# Side-chain changes in a minibinder against an Aha1-like domain

The starting design was an 83-residue minibinder that laid two helices against an Activator of Hsp90 ATPase homologue 1/2-like C-terminal domain-containing protein.

Target sequence: MSLGFSVSGRIGKPVAEVFDAVVNPKKLSGYFTTIGGASAPLVAGSAVVWWGKVPVEADEVVKDSRIVLRWDATDADGNPAYKTRIEMNFEPLDDGGTFVTIAESGWQEGAVGLKKSYLNCEGWSQMLACMKAYVEYGINLRDGYYRSEMKGEPASENNI

Starting binder: SEELTEEEEEEIEEYEKLMEEIEELLRKYGKDAKGGKNISVDAEEIEKFIEKLQKFDSERIMNVLVLIQILRMLLYKIKQRQQ

Predicted complex (target, then binder):
Amino acid sequence: MSLGFSVSGRIGKPVAEVFDAVVNPKKLSGYFTTIGGASAPLVAGSAVVWWGKVPVEADEVVKDSRIVLRWDATDADGNPAYKTRIEMNFEPLDDGGTFVTIAESGWQEGAVGLKKSYLNCEGWSQMLACMKAYVEYGINLRDGYYRSEMKGEPASENNI
Amino acid sequence: SEELTEEEEEEIEEYEKLMEEIEELLRKYGKDAKGGKNISVDAEEIEKFIEKLQKFDSERIMNVLVLIQILRMLLYKIKQRQQ
Repeated sequence: MSLGFSVSGRIGKPVAEVFDAVVNPKKLSGYFTTIGGASAPLVAGSAVVWWGKVPVEADEVVKDSRIVLRWDATDADGNPAYKTRIEMNFEPLDDGGTFVTIAESGWQEGAVGLKKSYLNCEGWSQMLACMKAYVEYGINLRDGYYRSEMKGEPASENNI
Repeated sequence: SEELTEEEEEEIEEYEKLMEEIEELLRKYGKDAKGGKNISVDAEEIEKFIEKLQKFDSERIMNVLVLIQILRMLLYKIKQRQQ
């Protein structure tokens, strides 16, 4: 069993709307890829660039249901060394909302991989909060909140 | 399914009333921000909502922590504008 984590949240909008907020680059840039943008929609088998510099491979994109991505993880020196797998699941709720689960796995065993997994766990949890605020209320929480964004710098795999 | 105590039912009702107030505040902020208007939402009001939310059982009321997180991020952004 590989090292990984899972975060989840409830968004009070229909699943199609929540799913579109992830696959649609204009919407994603309203709360997540706020500096540098997202180069293209997420489509199964394609690759995109987030924040103008982070390549992301889209292995699965199942409409209104599931997204599986892969991207680089870095070693202790900050160099790309392996890939982690991101799995997003979107489940409609009886009240008309959506339950979103985001998991990232395949982290390198040991202290370096564990520490980086904690950083991305925090980052995905914050992404869910930003997604909820954007989808429900049109608010861009990320804009001007992160230290990199206060300096006009795009995110990286260690500061998402 | 599991029965709720009278105290737990009262807590849920109190949370739902607070949520209506918080949602109104969030809608107001979103409307102001989208329209390019001055933000009329008061930092002190957000602080009071955060304080009220912290009194709820986060294990019983699942969304409490994410709402506190959203409000704290919003509070930070508003305070930066006041400088």

Binder helix 1 met target Tyr137 and Ile139. Binder helix 3 ran along a target helix, past Ala129 and Lys132, and on to a loop containing Leu141. None of these binders was made or assayed, so all structures and outcomes are computed. Each variant was built from and compared with the incumbent, the best design up to that point.

## 1. Val66Tyr and Met73Phe

This variant ranked lower than the starting design and was dropped. Tyr66 lost valine's contact with target Ala129 but hydrogen-bonded to the Ala133 backbone, while Phe73 traded target Tyr145 for Ile139 and Asn140. The binder shifted, gaining a salt bridge from Lys77 to target Asp143 but separating Arg27 from target Tyr137. The rings may have been too bulky for the original fit.

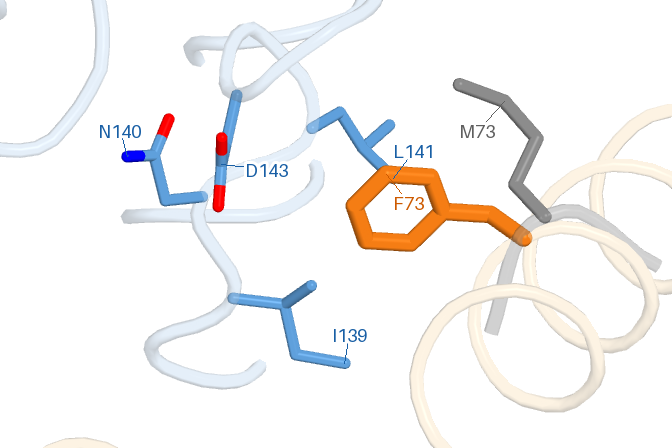
Met73Phe near target Ile139, Asn140, Leu141 and Asp143, with the old binder laid onto the new pose (old side chain gray, new orange, target blue). Throughout, dashed lines are the polar contacts of just the one model drawn; the discussion ignores those that don't recur across predictions.

## 2. Leu26Lys and Arg27Gln

The pair was predicted to diminish binding sharply, and no reliable binding mode emerged. Leu26 had rested against target Tyr137 and Ile139, and Arg27 against Tyr137. A charged lysine on that nonpolar patch was a plausible cause, though the changes were not separated.

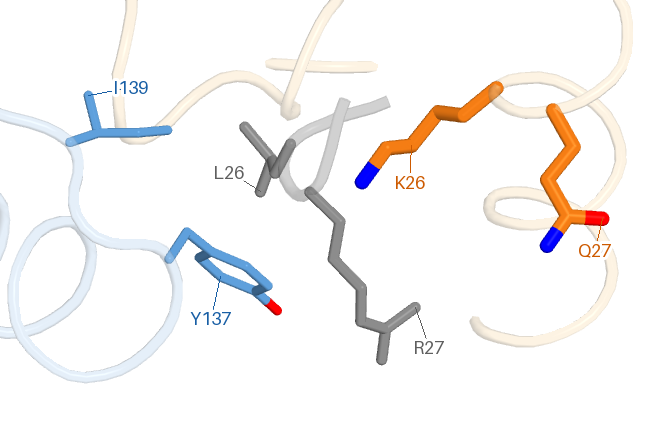
Leu26Lys and Arg27Gln overlaid on the earlier pose, beside target Tyr137 and Ile139.

## 3. Glu23Asp

Glu23Asp was predicted to boost binding and became the incumbent. The helix 1 glutamate had simply leaned on target Tyr137, whereas aspartate kept that contact and added a hydrogen bond. Being one carbon shorter probably placed the carboxylate better.

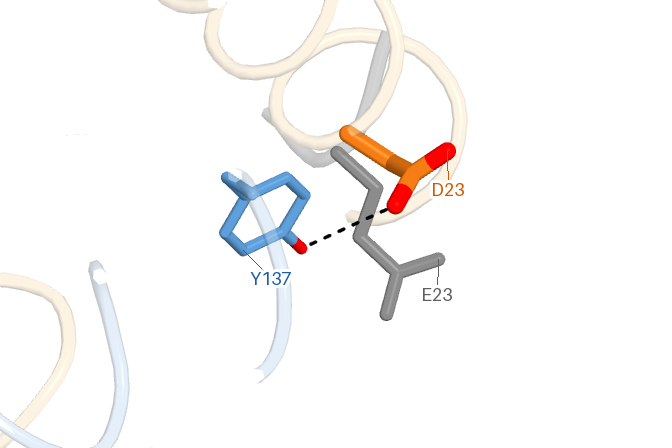
Glu23Asp beside target Tyr137.

## 4. Lys77Glu

Lys77Glu ranked far lower, with no dependable placement on the target. The helix 3 lysine had lain against target Leu141 and hydrogen-bonded to the backbone of Asn140 and Asp143. Glutamate cannot donate such bonds to backbone carbonyls, and Asp143 may also have repelled it.

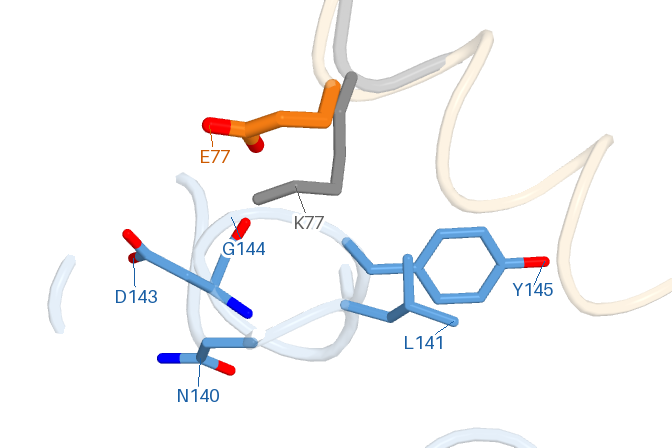
Lys77Glu at the target loop from Asn140 to Tyr145.

## 5. Asp23Met

Asp23Met was expected to reduce affinity greatly, and the complex became uncertain. Methionine removed the carboxylate that had hydrogen-bonded to target Tyr137. Since glutamate had worked without that bond, polarity or negative charge itself may have mattered.

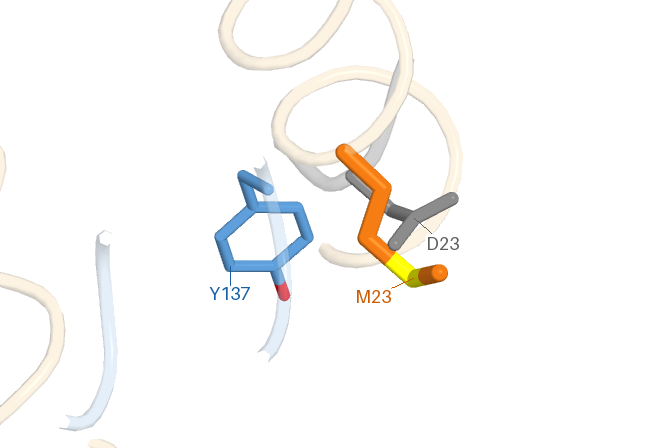
Asp23Met beside target Tyr137.

## 6. Leu26Arg and Leu67Val

Together these ranked far below the incumbent and gave no trustworthy pose. Leu67, in helix 3, had made no consistent target contact, so suspicion fell on the charge replacing Leu26 against target Tyr137 and Ile139. Valine could also have weakened the binder's helix.

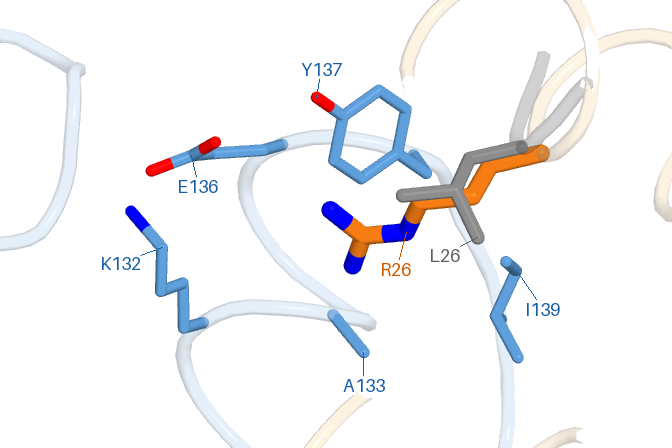
Leu26Arg overlaid on the earlier pose, near target Glu136, Tyr137 and Ile139.

## 7. Asp23Phe and Ile70Asn

Binding was predicted to diminish greatly, and the binder's position was unresolved. Phe23 could not reproduce the hydrogen bond to target Tyr137. Asn70 put a polar amide where isoleucine had nestled among target Ala129, Lys132 and Leu141. Either change could have sufficed.

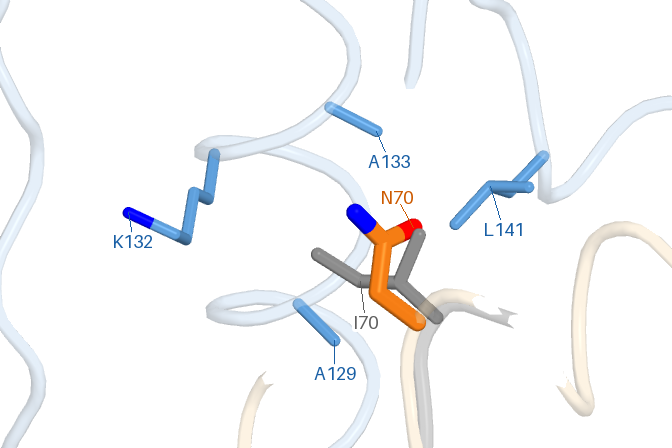
Ile70Asn overlaid on the earlier pose, among target Ala129, Lys132, Ala133 and Leu141.

## 8. Asn63His

Asn63His ranked about level with the incumbent and was not kept. Early in helix 3, histidine made fuller contact with target Arg10, which asparagine had only grazed. Ile70 also reached target Ala133, and Lys77 gained target Tyr145 and a hydrogen bond to the Leu141 backbone. These extra contacts brought no clear advantage.

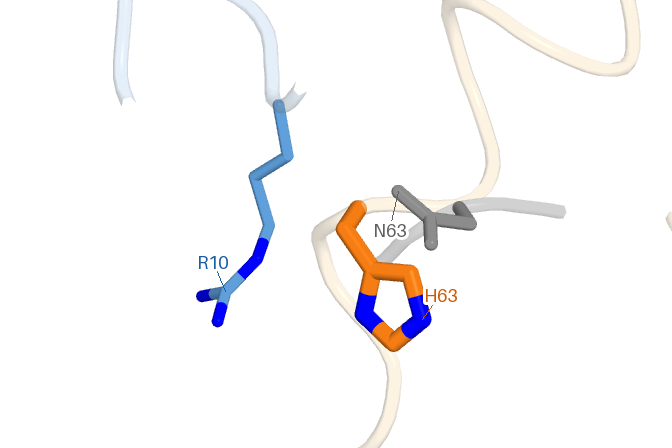
Asn63His beside target Arg10.

## 9. Arg27Asn and Met73Leu

This combination was expected to reduce affinity substantially. Yet Asn27 still touched target Tyr137, and Leu73 still met target Leu141 and Tyr145. Ile70 lost target Ala129, but the contacts did little to explain so large a drop.

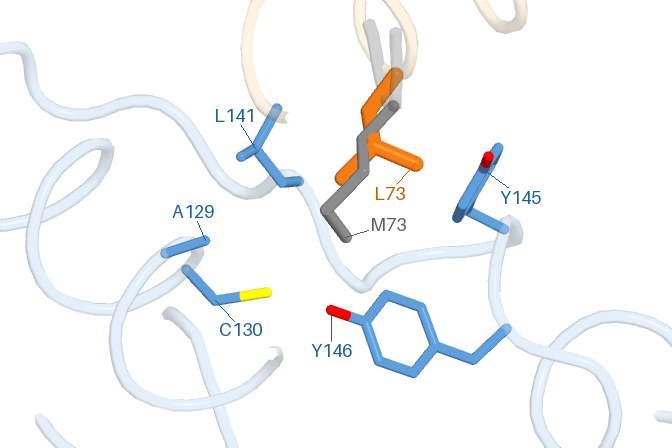
Met73Leu near target Ala129, Leu141 and Tyr145.

## 10. Asp23Met and Met73Arg

The variant ranked much lower and had no credible docked arrangement. Arginine brought charge to where Met73 had lain against target Leu141 and Tyr145. However, Asp23Met had been very damaging alone, so the cost of Arg73 remained unknown.

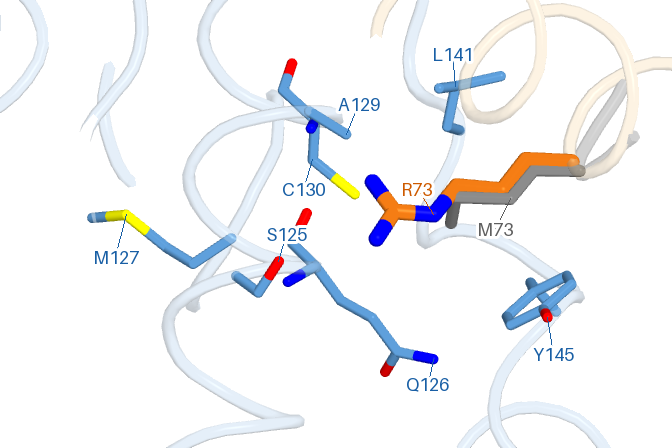
Met73Arg overlaid on the earlier pose, near target Gln126, Leu141 and Tyr145.

## 11. Leu74Gly

Leu74Gly was predicted to diminish binding severely, leaving the pose in doubt. Glycine removed a nonpolar side chain that had covered target Leu141, and its flexibility may also have destabilized helix 3.

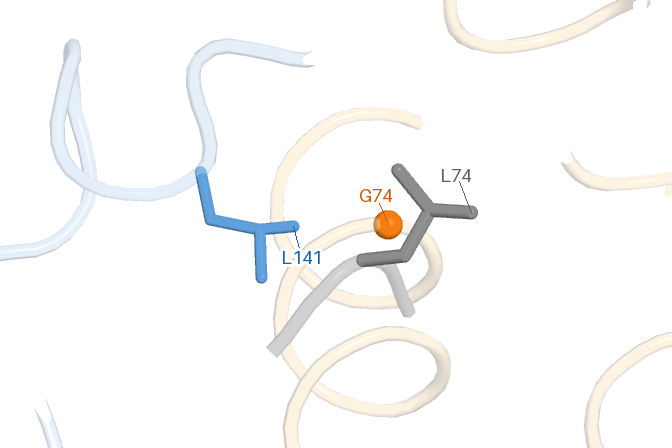
Leu74Gly overlaid on the earlier pose, beside target Leu141.

## 12. Val66Leu and Gln80Met

These changes were expected to enhance affinity, and both were carried forward. Leu66 kept valine's contacts with target Ala129 and Lys132 and extended to Gly9 and Leu128. Asn63 settled against target Arg10, hydrogen-bonding to its backbone, and Lys77 gained a bond to the target Leu141 backbone. Residue 80 only brushed target Met150 before and after, so leucine's longer reach was the likelier contributor, though it was not tested alone.

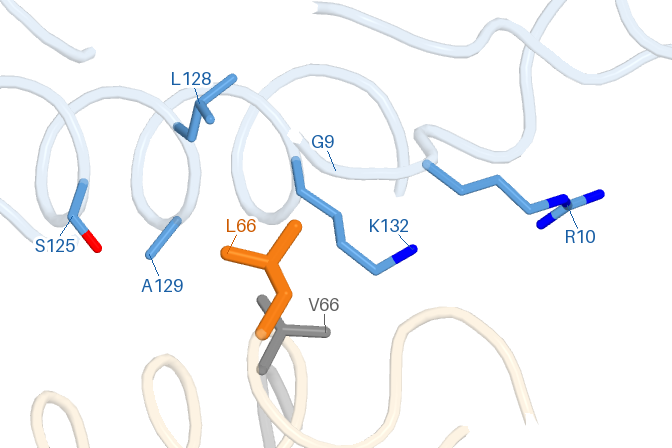
Val66Leu among target Gly9, Leu128, Ala129 and Lys132.

## 13. Met62Val and Leu66Trp

This pair ranked far lower than the new incumbent. Met62, in a binder loop, had touched target Arg10 and Phe99, while valine merely skimmed Arg10. Trp66 reached target Ser8 in place of Gly9, and Asn63 lost its hold on target Arg10. The large indole may have crowded this end of the interface.

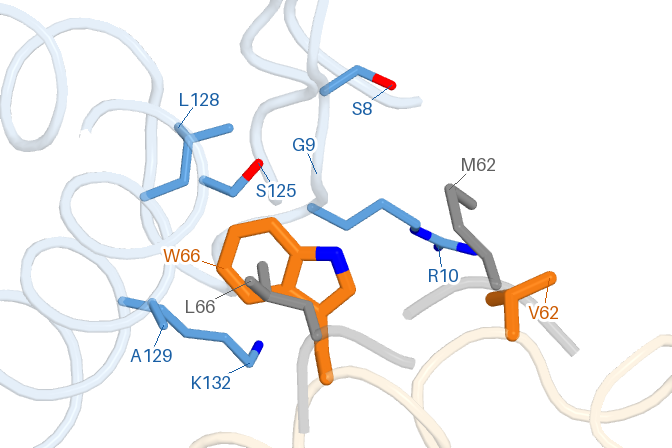
Leu66Trp and Met62Val near target Ser8, Arg10, Leu128 and Lys132.

## 14. Arg27Met and Leu74Glu

Affinity was expected to fall steeply, and no convincing complex formed. Met27 replaced the arginine lying against target Tyr137, and Glu74 put a charge where leucine had met target Leu141. Losing Leu74 again was a likely cause, although Met27 may have contributed.

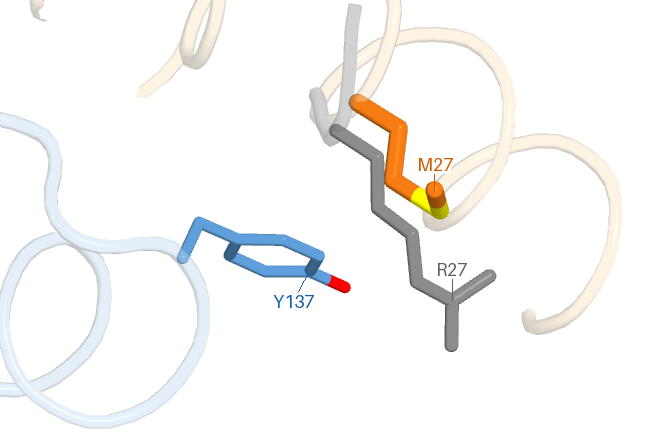
Arg27Met overlaid on the earlier pose, beside target Tyr137.

## 15. Met62Ala and Ile70Leu

The variant ranked higher and took over as incumbent. Ala62 gave up methionine's contacts with target Arg10 and Phe99, suggesting they were dispensable. Leu70 kept target Lys132 and Leu141 but exchanged Ala129 for Ala133. Gln69 moved from target Ala129 to Ser125, hydrogen-bonding to its backbone. Leucine's different branching may have seated the helix better, but neither change was isolated.

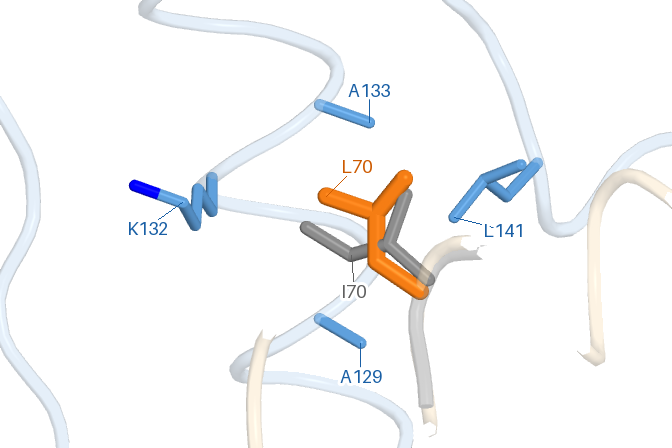
Ile70Leu among target Ala129, Lys132, Ala133 and Leu141.

## 16. Leu70Arg and Met80Ile

A large loss of binding was predicted, with no well-defined pose. Met80 had scarcely reached target Met150, whereas Leu70 had sat among target Lys132, Ala133 and Leu141. Burying arginine there, next to another positive charge, seemed the more probable problem.

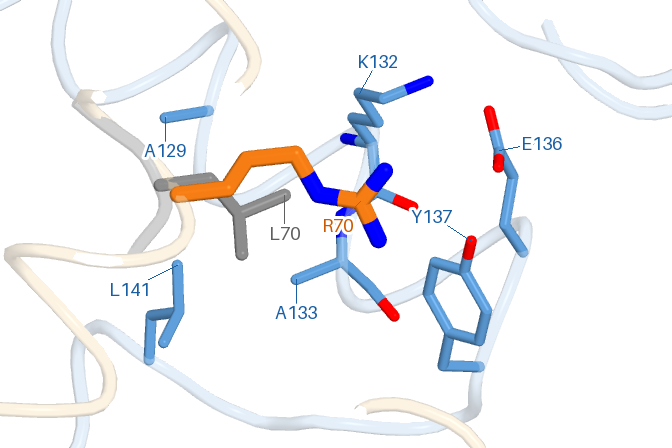
Leu70Arg overlaid on the earlier pose, near target Lys132, Ala133 and Leu141.

## 17. Leu26Lys and Gly30Glu

These changes ranked far lower, and the binder could not be placed reliably. Lysine again replaced the leucine against target Tyr137 and Ile139. Gly30 had only just touched those residues and may have left little room for glutamate.

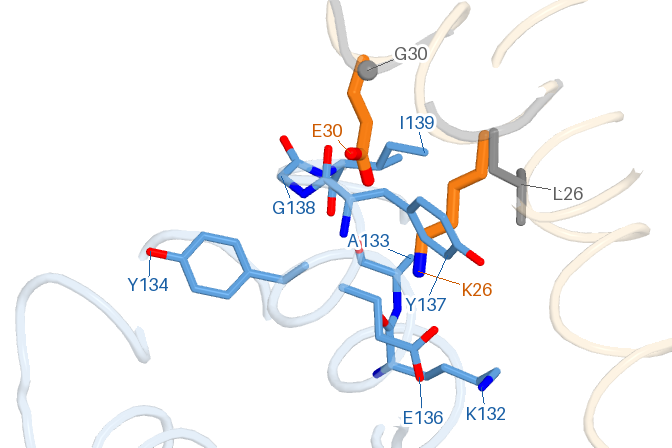
Leu26Lys and Gly30Glu overlaid on the earlier pose, near target Tyr137, Gly138 and Ile139.

## The resulting design

The best design was variant 15, carrying Glu23Asp, Met62Ala, Val66Leu, Ile70Leu and Gln80Met. It ranked far higher than the start, and its interface was predicted with confidence.

Final binder: SEELTEEEEEEIEEYEKLMEEIDELLRKYGKDAKGGKNISVDAEEIEKFIEKLQKFDSERIANVLLLIQLLRMLLYKIKMRQQ

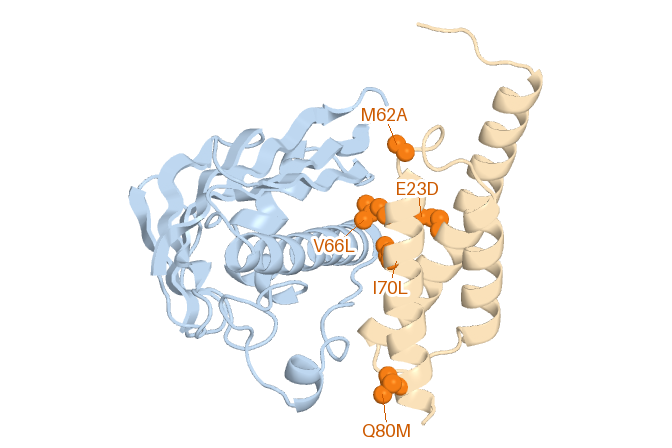
The final complex, with the target pale blue, the binder pale orange and side chains differing from the start as orange spheres.

## What this target wants from a binder

The predictions favored a nonpolar core of moderate size on binder helix 3: Leu66 against target Leu128 and Ala129, and Leu70, Met73 and Leu74 around target Leu141. Around that core, Asn63, Gln69 and Lys77 hydrogen-bonded to the target backbone, and Tyr76 met target Tyr145. On helix 1, the predictions favored a short acid at 23 to bond with target Tyr137, with Leu26, Arg27 and Tyr29 covering the target's Tyr137 and Ile139 patch.

The clearest things to avoid, each shown by a single change, were methionine at binder position 23, glycine at 74 and a reversed charge at 77. Aromatics at 66, positive charge at 26, polar or charged residues at 70 and 74, and replacements for Arg27 or Met73 also fared poorly, though always alongside another change.